# Reading an Interface: A Three-Helix Binder on a UBA Domain

The surface to be covered is a shallow, mixed one: two helices and the loops beside them, with oily side chains lying between charged ones. It belongs to a UBA domain-containing protein from Pentapetalae, and the sequence shown may be just one domain of it. The binder is a minibinder of 63 residues folded into three helices.

Target: MSRQTSPGSSGDPIADKYITSGLNRDAVPLAVANFGDNPTKVREFADHYTRLRDMGFSSNAVGEALLMFDNDTEKALAYLLNNSS

Starting binder: PTEREREAASARRLGRIIARSPTLTRKFYELAAQPVDLNSPRGRRRRRAMRLTAEHVERELAA

On the target, one helix offers D47, R51, L52, R53, D54 and M55 and leads into a loop with G56 and F57. A second helix offers T73, E74, L77, A78, L81 and N82. The binder's helix 1 runs along both, helix 2 sits mainly over L81, M55 and F57, and helix 3 covers R53 to G56.

The structures and effects described here are likely, but they are unverified predictions from a structural model, not measurements. Each step changes the working design, which is replaced only when a variant is predicted to be better.

## Step 1: R46K/M50F

Would R46K/M50F, two mutations on helix 3, be a step backward for this binder?

Yes, predicted binding worsens. R46 lies against the target's D54, M55 and G56 and hydrogen-bonds to the backbone of M55. K46 keeps the positive charge but touches only M55. F50 still packs on M55, as M50 did. The narrower reach of K46 may contribute, though the two mutations can't be separated. The working design stays as it was.

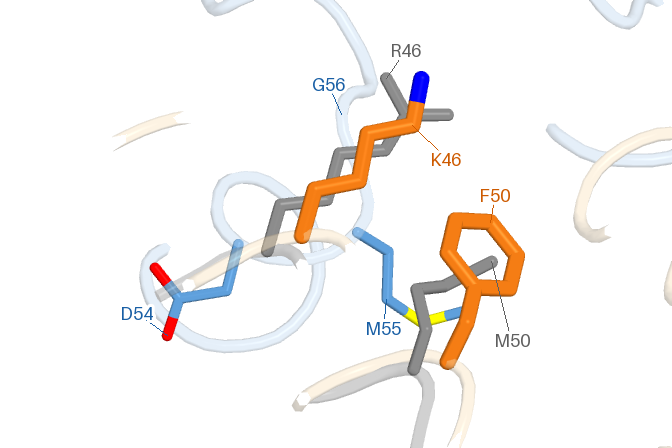
R46K and M50F near the target's D54, M55 and G56, with old side chains gray, new ones orange and target residues blue. Dashes in these pictures mark polar contacts in a single prediction; some don't hold up in repeat predictions, and the text doesn't count them.

## Step 2: K27E/R42Q

Is K27E/R42Q, one mutation on helix 2 and one on helix 3, likely to strengthen binding?

No, it probably weakens it. K27 rests on the target's L81 and N82, while E27 keeps only L81. R42 hydrogen-bonds to the backbone of R53, despite the like charge of that residue's side chain, and Q42 makes no lasting contact. The binder's R46 also loses D54. The missing hydrogen bond is a plausible part of the cost. Neither mutation is kept.

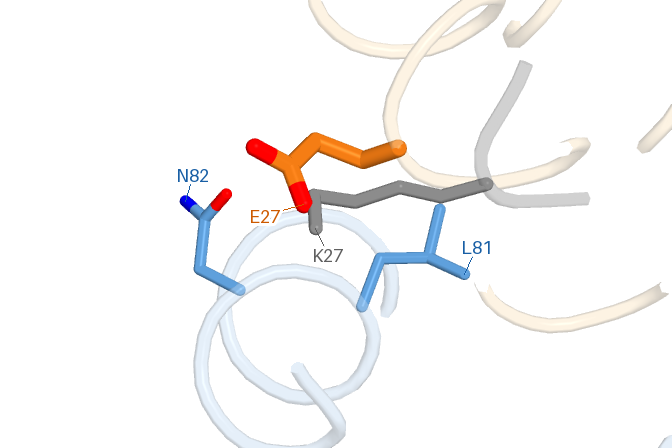
K27E near the target's L81 and N82.

## Step 3: L24W/F28S

Explain whether the L24W/F28S variant, changed twice on helix 2, gains or loses affinity for the target compared with the working design.

It is predicted to lose affinity, and by a large margin. L24 nestles against the target's A78 and L81, and F28 covers M55. The variant's placement is too uncertain for its new contacts to be read. A likely reason is that small, polar serine can't replace the oily surface of phenylalanine, but the bulkier W24 may matter too. The working design is unchanged.

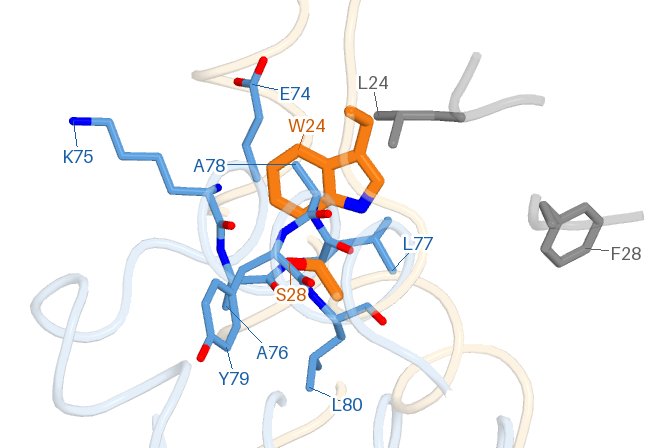
L24W and F28S laid onto the earlier design's pose, near target residues 74 to 80, including L77 and A78.

## Step 4: E7L

Would E7L, a single mutation on helix 1, be a step backward for this binder?

Yes, binding is expected to worsen. E7 lies along the target's R51, its opposite in charge, whereas L7 hardly meets R51 at all. Elsewhere, the binder's I18 gains L81 and R46 loses G56. Leucine can't offer R51 a negative charge, which probably explains the loss. E7 stays.

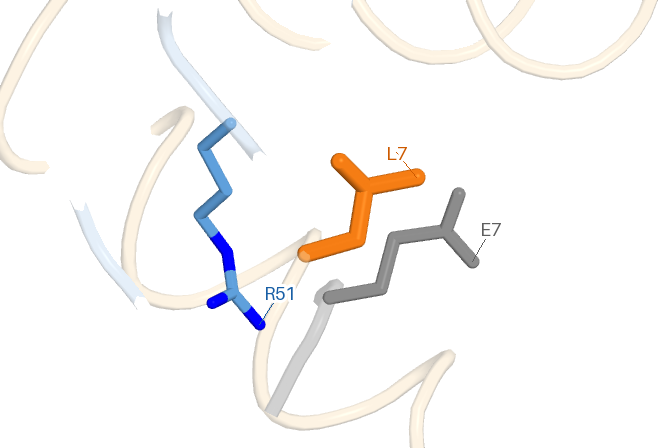
E7L near the target's R51.

## Step 5: R6E/R46G

Is R6E/R46G, pairing a helix 1 mutation with one on helix 3, likely to strengthen binding?

No, it probably weakens it greatly. R6 sits near R51 of the target, a like charge, so R6E might look attractive on paper. R46 spans D54, M55 and G56. The model gives no dependable position for the variant, so its contacts are unknown. Glycine has no side chain with which to replace R46's contacts, a likely but unisolated part of the loss. Both arginines remain.

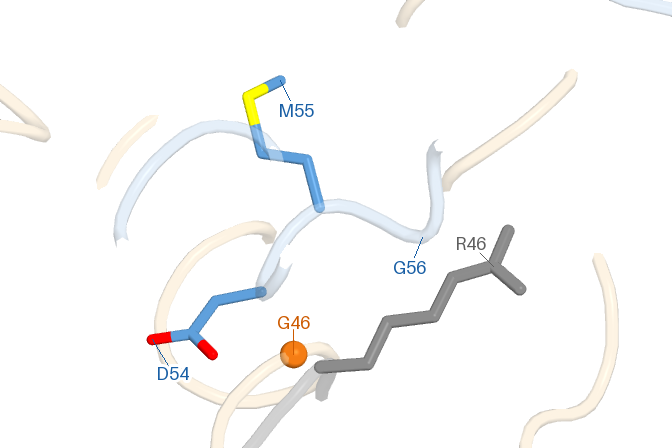
R46G laid onto the earlier design's pose, near the target's D54, M55 and G56.

## Step 6: R42Y/M50W

Explain whether the R42Y/M50W variant, changed twice on helix 3, gains or loses affinity for the target compared with the working design.

It loses a great deal of affinity, by prediction. R42 holds the backbone of the target's R53, and M50 packs on M55. Once again the variant's pose is too unsure to show what Y42 and W50 do. Tryptophan is much bulkier than methionine and may fit poorly here, but R42Y could be equally to blame. The working design carries on unchanged.

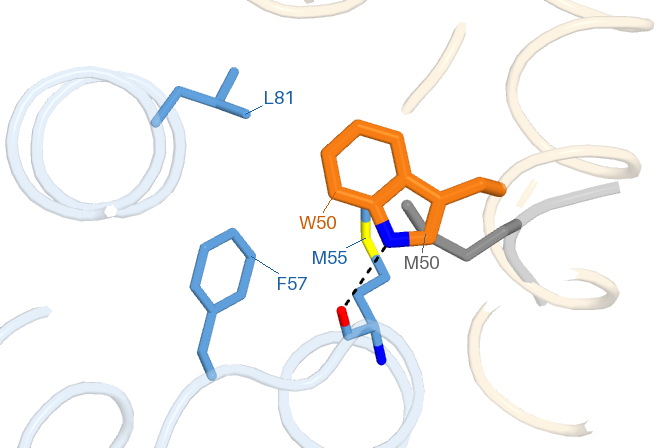
M50W near the target's M55, F57 and L81.

## Step 7: L31R/T53I

Would L31R/T53I, with one mutation on helix 2 and one on helix 3, be a step backward for this binder?

No, a step forward, according to the model. L31 packs on the target's F57. R31 keeps that contact and adds a hydrogen bond to the backbone of G56. T53 has no lasting contact, while I53 packs on M55. These gains come even though the binder's R46 loses its hydrogen bond to M55's backbone. The added polar and oily contacts probably both help, but their shares are unknown. R31 and I53 join the working design.

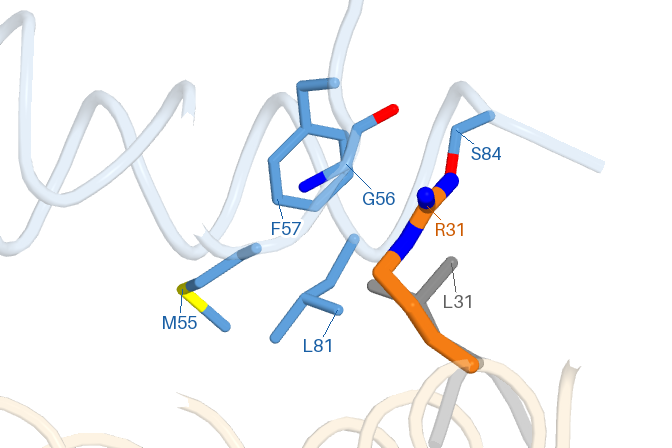
L31R near the target's M55, G56, F57, L81 and S84.

## Step 8: R20G/I53V

Is R20G/I53V, touching helix 1 and the newly placed I53 on helix 3, likely to strengthen binding?

No, it probably weakens it severely. R20 forms a salt bridge with the target's E74, and G20 makes no steady contact. V53 only grazes M55, where I53 packs. New contacts do appear: R6 with D47, R13 with H48, and A49 with M55. They don't seem to make up for a lost charge pair and a smaller oily side chain. R20 and I53 stay.

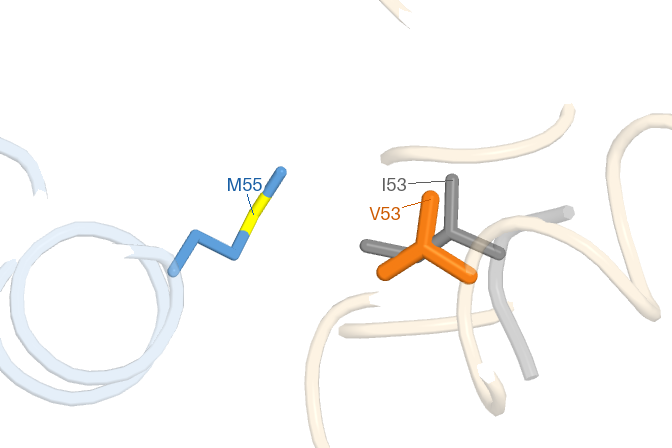
I53V near the target's M55.

## Step 9: K27W/R31T

Explain whether the K27W/R31T variant, changed twice on helix 2, gains or loses affinity for the target compared with the working design.

It is predicted to lose affinity, by a wide margin. K27 lies on the target's L81 and N82, and R31 packs on F57 while bonding to the backbone of G56. The variant can't be placed reliably, so what replaces these contacts is unclear. Threonine is shorter and uncharged, so it probably can't do all that R31 does, though W27 may also do harm. K27 and R31 are retained.

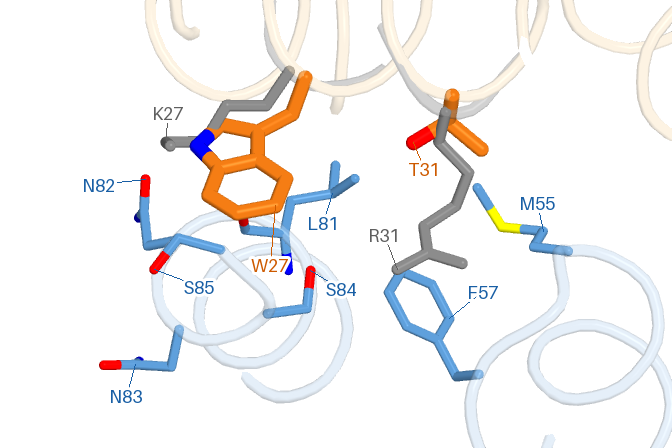
K27W and R31T laid onto the earlier design's pose, near the target's M55, F57, L81, N82, N83, S84 and S85.

## Step 10: M50L

Would M50L, alone on helix 3, be a step backward for this binder?

Yes, predicted binding worsens sharply. Yet M50 and L50 both pack on the target's M55, so the listed contacts don't explain the drop. Leucine is oily too, but its shape differs and it is less flexible, so a poorer fit is possible. M50 stays.

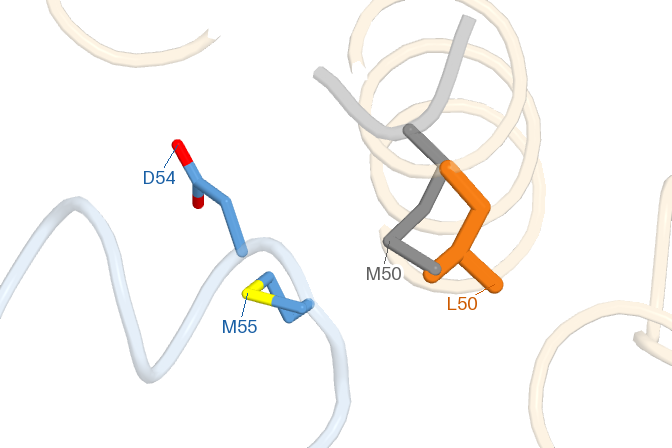
M50L near the target's D54 and M55.

## Step 11: R6W/L24Q

Is R6W/L24Q, joining a helix 1 mutation to one on helix 2, likely to strengthen binding?

No, it probably weakens it. R6 sits close to the target's R51, while W6 packs on D47 instead. Q24 still touches A78 and L81, just as L24 does. A polar side chain is less suited to these two oily neighbors, which may account for some of the loss. R6W isn't cleared, however, and the working design stands.

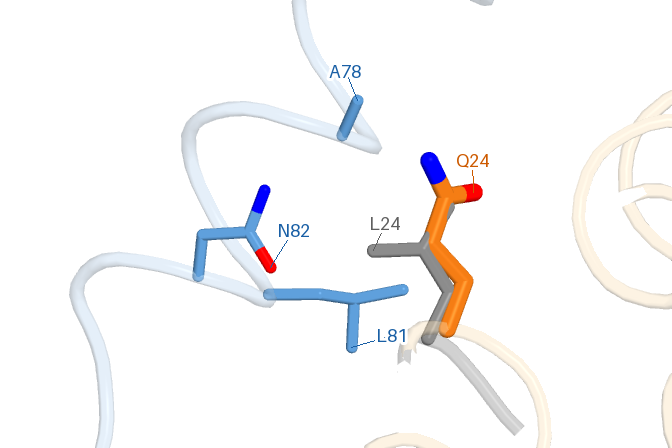
L24Q near the target's A78, L81 and N82.

## Step 12: E3Q/I18L

Explain whether the E3Q/I18L variant, changed twice on helix 1, gains or loses affinity for the target compared with the working design.

It loses much of its affinity in the model. E3 forms a salt bridge with the target's R51, though it also sits near like-charged D47. Q3 holds nothing steadily. L18 packs on L77 just as I18 does, and R6 is no longer near R51. Losing E3's charge, and with it the salt bridge, is the clearest candidate, but I18L may share the blame. Neither mutation is adopted.

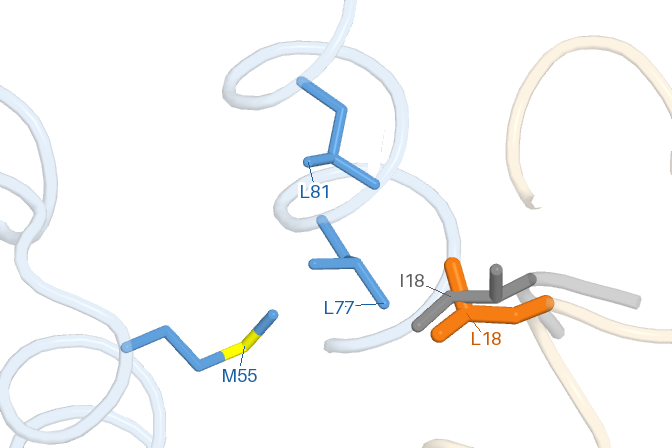
I18L near the target's M55, L77 and L81, in the variant that also carries E3Q.

## Step 13: I18L/R45E

Would I18L/R45E, on helices 1 and 3, be a step backward for this binder?

Yes, and a large one by prediction. R45 pairs with the target's D54, but E45 puts a second negative charge beside it. L18 still packs on L77. Around them, R13 gains H48 and I17 gains T73, while E7 comes near D54, L14 loses L77 and R6 leaves R51. Repulsion at D54 is a likely cause, with I18L's share unresolved. The working design keeps I18 and R45.

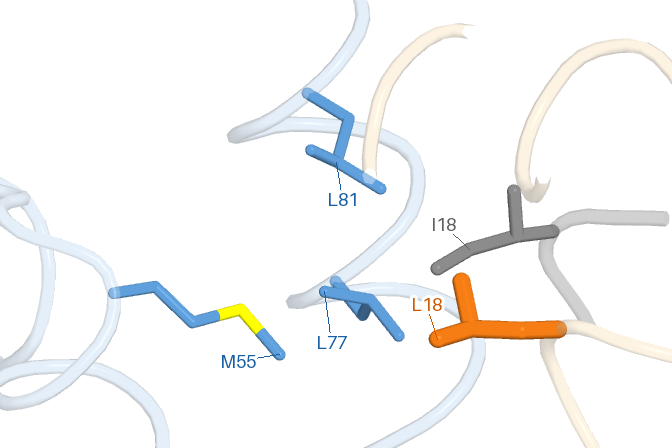
I18L near the target's M55, L77 and L81, in the variant that also carries R45E.

## Step 14: R13K/Y29R

Is R13K/Y29R, with mutations on helices 1 and 2, likely to strengthen binding?

Yes, likely. The contacts give little hint why. R13 only brushes the target's D47 and H48, and K13 only brushes H48 and T73. Position 29 has no steady contact as either tyrosine or arginine. The benefit may arise away from the direct contacts, and it can't be assigned to one mutation. K13 and R29 are carried forward.

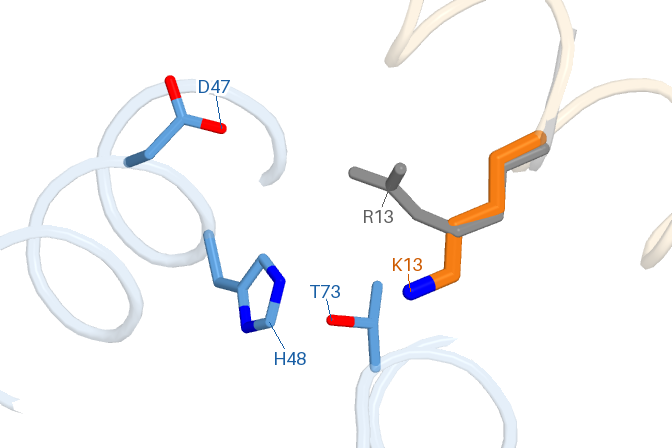
R13K near the target's D47, H48 and T73.

## Step 15: R6W/K27M

Explain whether the R6W/K27M variant, on helices 1 and 2, gains or loses affinity for the target compared with the working design.

It is expected to lose affinity, and heavily. M27 keeps K27's contacts with the target's L81 and N82. W6 packs on R43 and D47, whereas R6 sits near R51. Meanwhile the binder's E3 loses its salt bridge with R51. That lost charge pair may be part of the cost, but the pair of mutations leaves the source open. R6 and K27 stay.

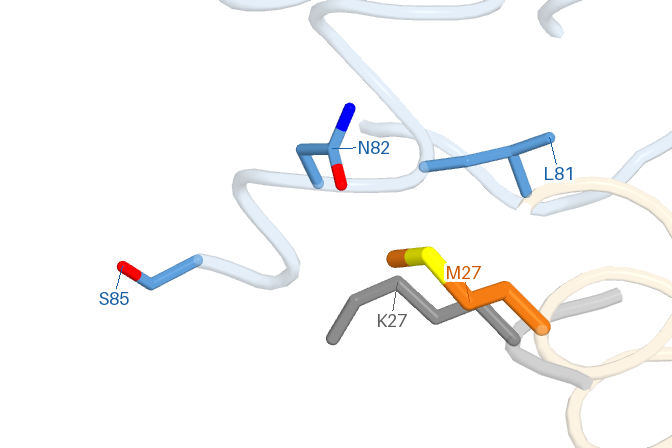
K27M near the target's L81, N82 and S85.

## Step 16: L14F

Would L14F, a lone mutation on helix 1, be a step backward for this binder?

No, a step forward, the model predicts. L14 packs on the target's L77 alone, while F14 reaches R51, L52 and M55 as well. Nearby, R6 gains a salt bridge with D47 and K13 a hydrogen bond to T73. The larger aromatic ring probably covers more of the oily surface between the two target helices. F14 enters the working design.

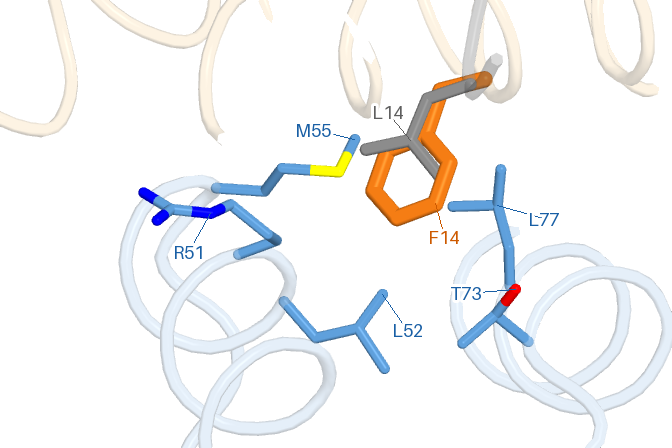
L14F near the target's R51, L52, M55, T73 and L77.

## Step 17: E7L/L24M

Is E7L/L24M, on helices 1 and 2, likely to strengthen binding?

No, it probably weakens it. In this working design E7 only skims the target's R51, and so does L7. M24 packs on A78 and L81 exactly as L24 does. The contacts therefore don't explain the loss. Removing a negative charge near R51 is a reasonable suspect, since E7L alone also fares worse in step 4. E7 and L24 remain.

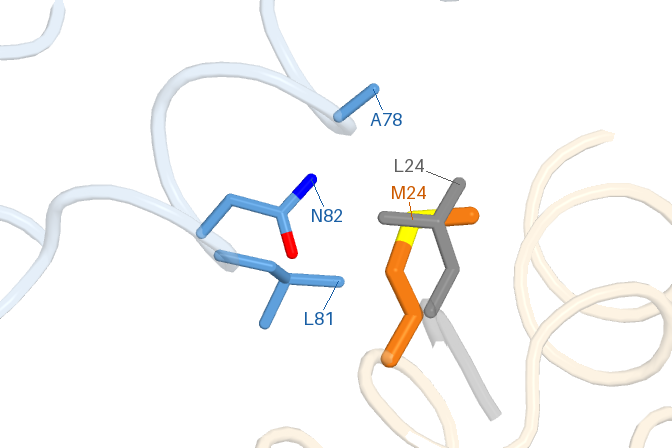
L24M near the target's A78, L81 and N82.

## Step 18: R6E/I17S

Explain whether the R6E/I17S variant, changed twice on helix 1, gains or loses affinity for the target compared with the working design.

Neither; predicted affinity is roughly conserved. R6 forms a salt bridge with the target's D47, while E6 packs on D47 despite the like charge. S17 keeps E74 but gives up L77. In return, K13 gains E74, F14 gains T73, and E3 moves away from D47. These gains may offset the losses. With no improvement, R6 and I17 stay in the working design.

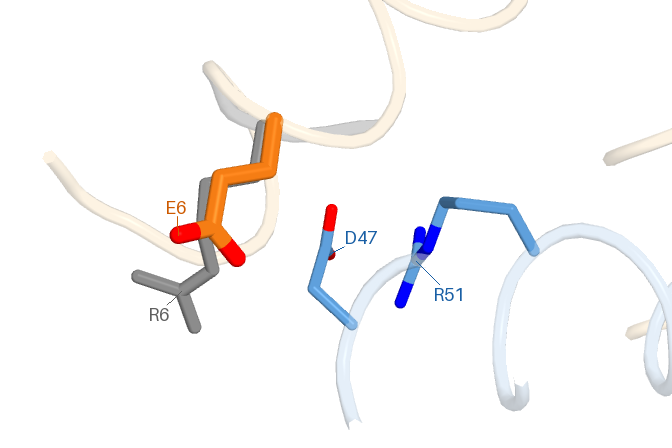
R6E near the target's D47 and R51.

## Step 19: S10G/R47H

Would S10G/R47H, on helices 1 and 3, be a step backward for this binder?

No, a step forward, by prediction. The contacts don't show why: S10 packs on the target's R51, but G10 barely meets it, and position 47 has no steady contact before or after. Glycine's small size may ease the fit near R51, but that is a guess, and H47 may matter instead. G10 and H47 join the working design.

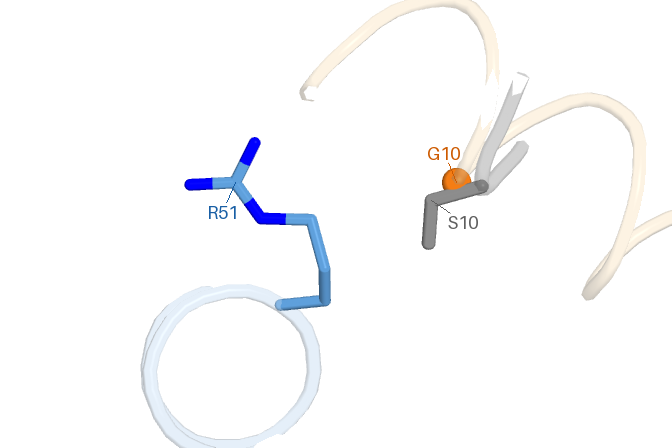
S10G near the target's R51.

## What this target wants from a binder

The last working design is the best overall, and it is predicted to bind far better than the start. It carries S10G, R13K, L14F, Y29R, L31R, R47H and T53I.

Final binder: PTEREREAAGARKFGRIIARSPTLTRKFRERAAQPVDLNSPRGRRRHRAMRLIAEHVERELAA

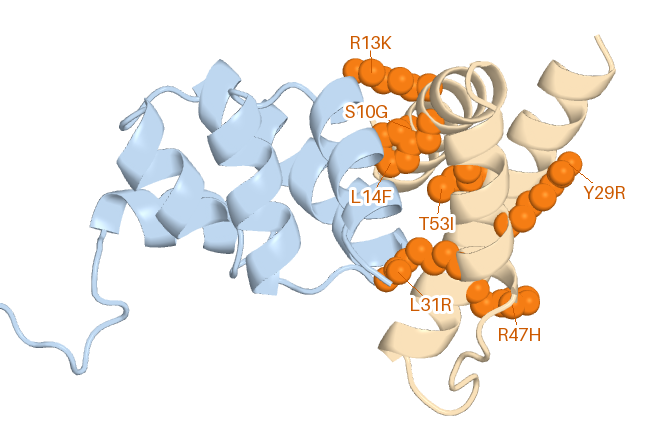
The whole final complex, with the target pale blue, the binder pale orange and the side chains that differ from the start shown as orange spheres.

The predictions favor an oily core with matched charges around it. Position 14 is the clearest lesson: phenylalanine, tested alone, improves on leucine by reaching R51, L52, M55 and L77. Position 50 favors methionine over M55; leucine alone fares far worse, and phenylalanine and tryptophan also lose, though in pairs. Keep oily side chains at 24 and 28, over A78, L81 and M55, and isoleucine at 18 and 53, bearing in mind that the alternatives there were tried only in company.

For charge, keep E7 near R51, since its loss hurts even alone. Paired tests also support E3 facing R51, R20 facing E74 and R45 facing D54. Arginine looks useful at 31, where it can pack on F57 and bond to the loop's backbone, and at 46, beside M55 and G56. K27 and R42 also look worth keeping, with less certainty about why.

Avoid placing a negative charge at 45 or trimming 20 to glycine. Position 6 is less clear: tryptophan appears only in losing pairs, yet glutamate is tolerated alongside I17S. The gains that came with changes at 10, 13, 29 and 47 are a reminder that visible contacts don't explain everything.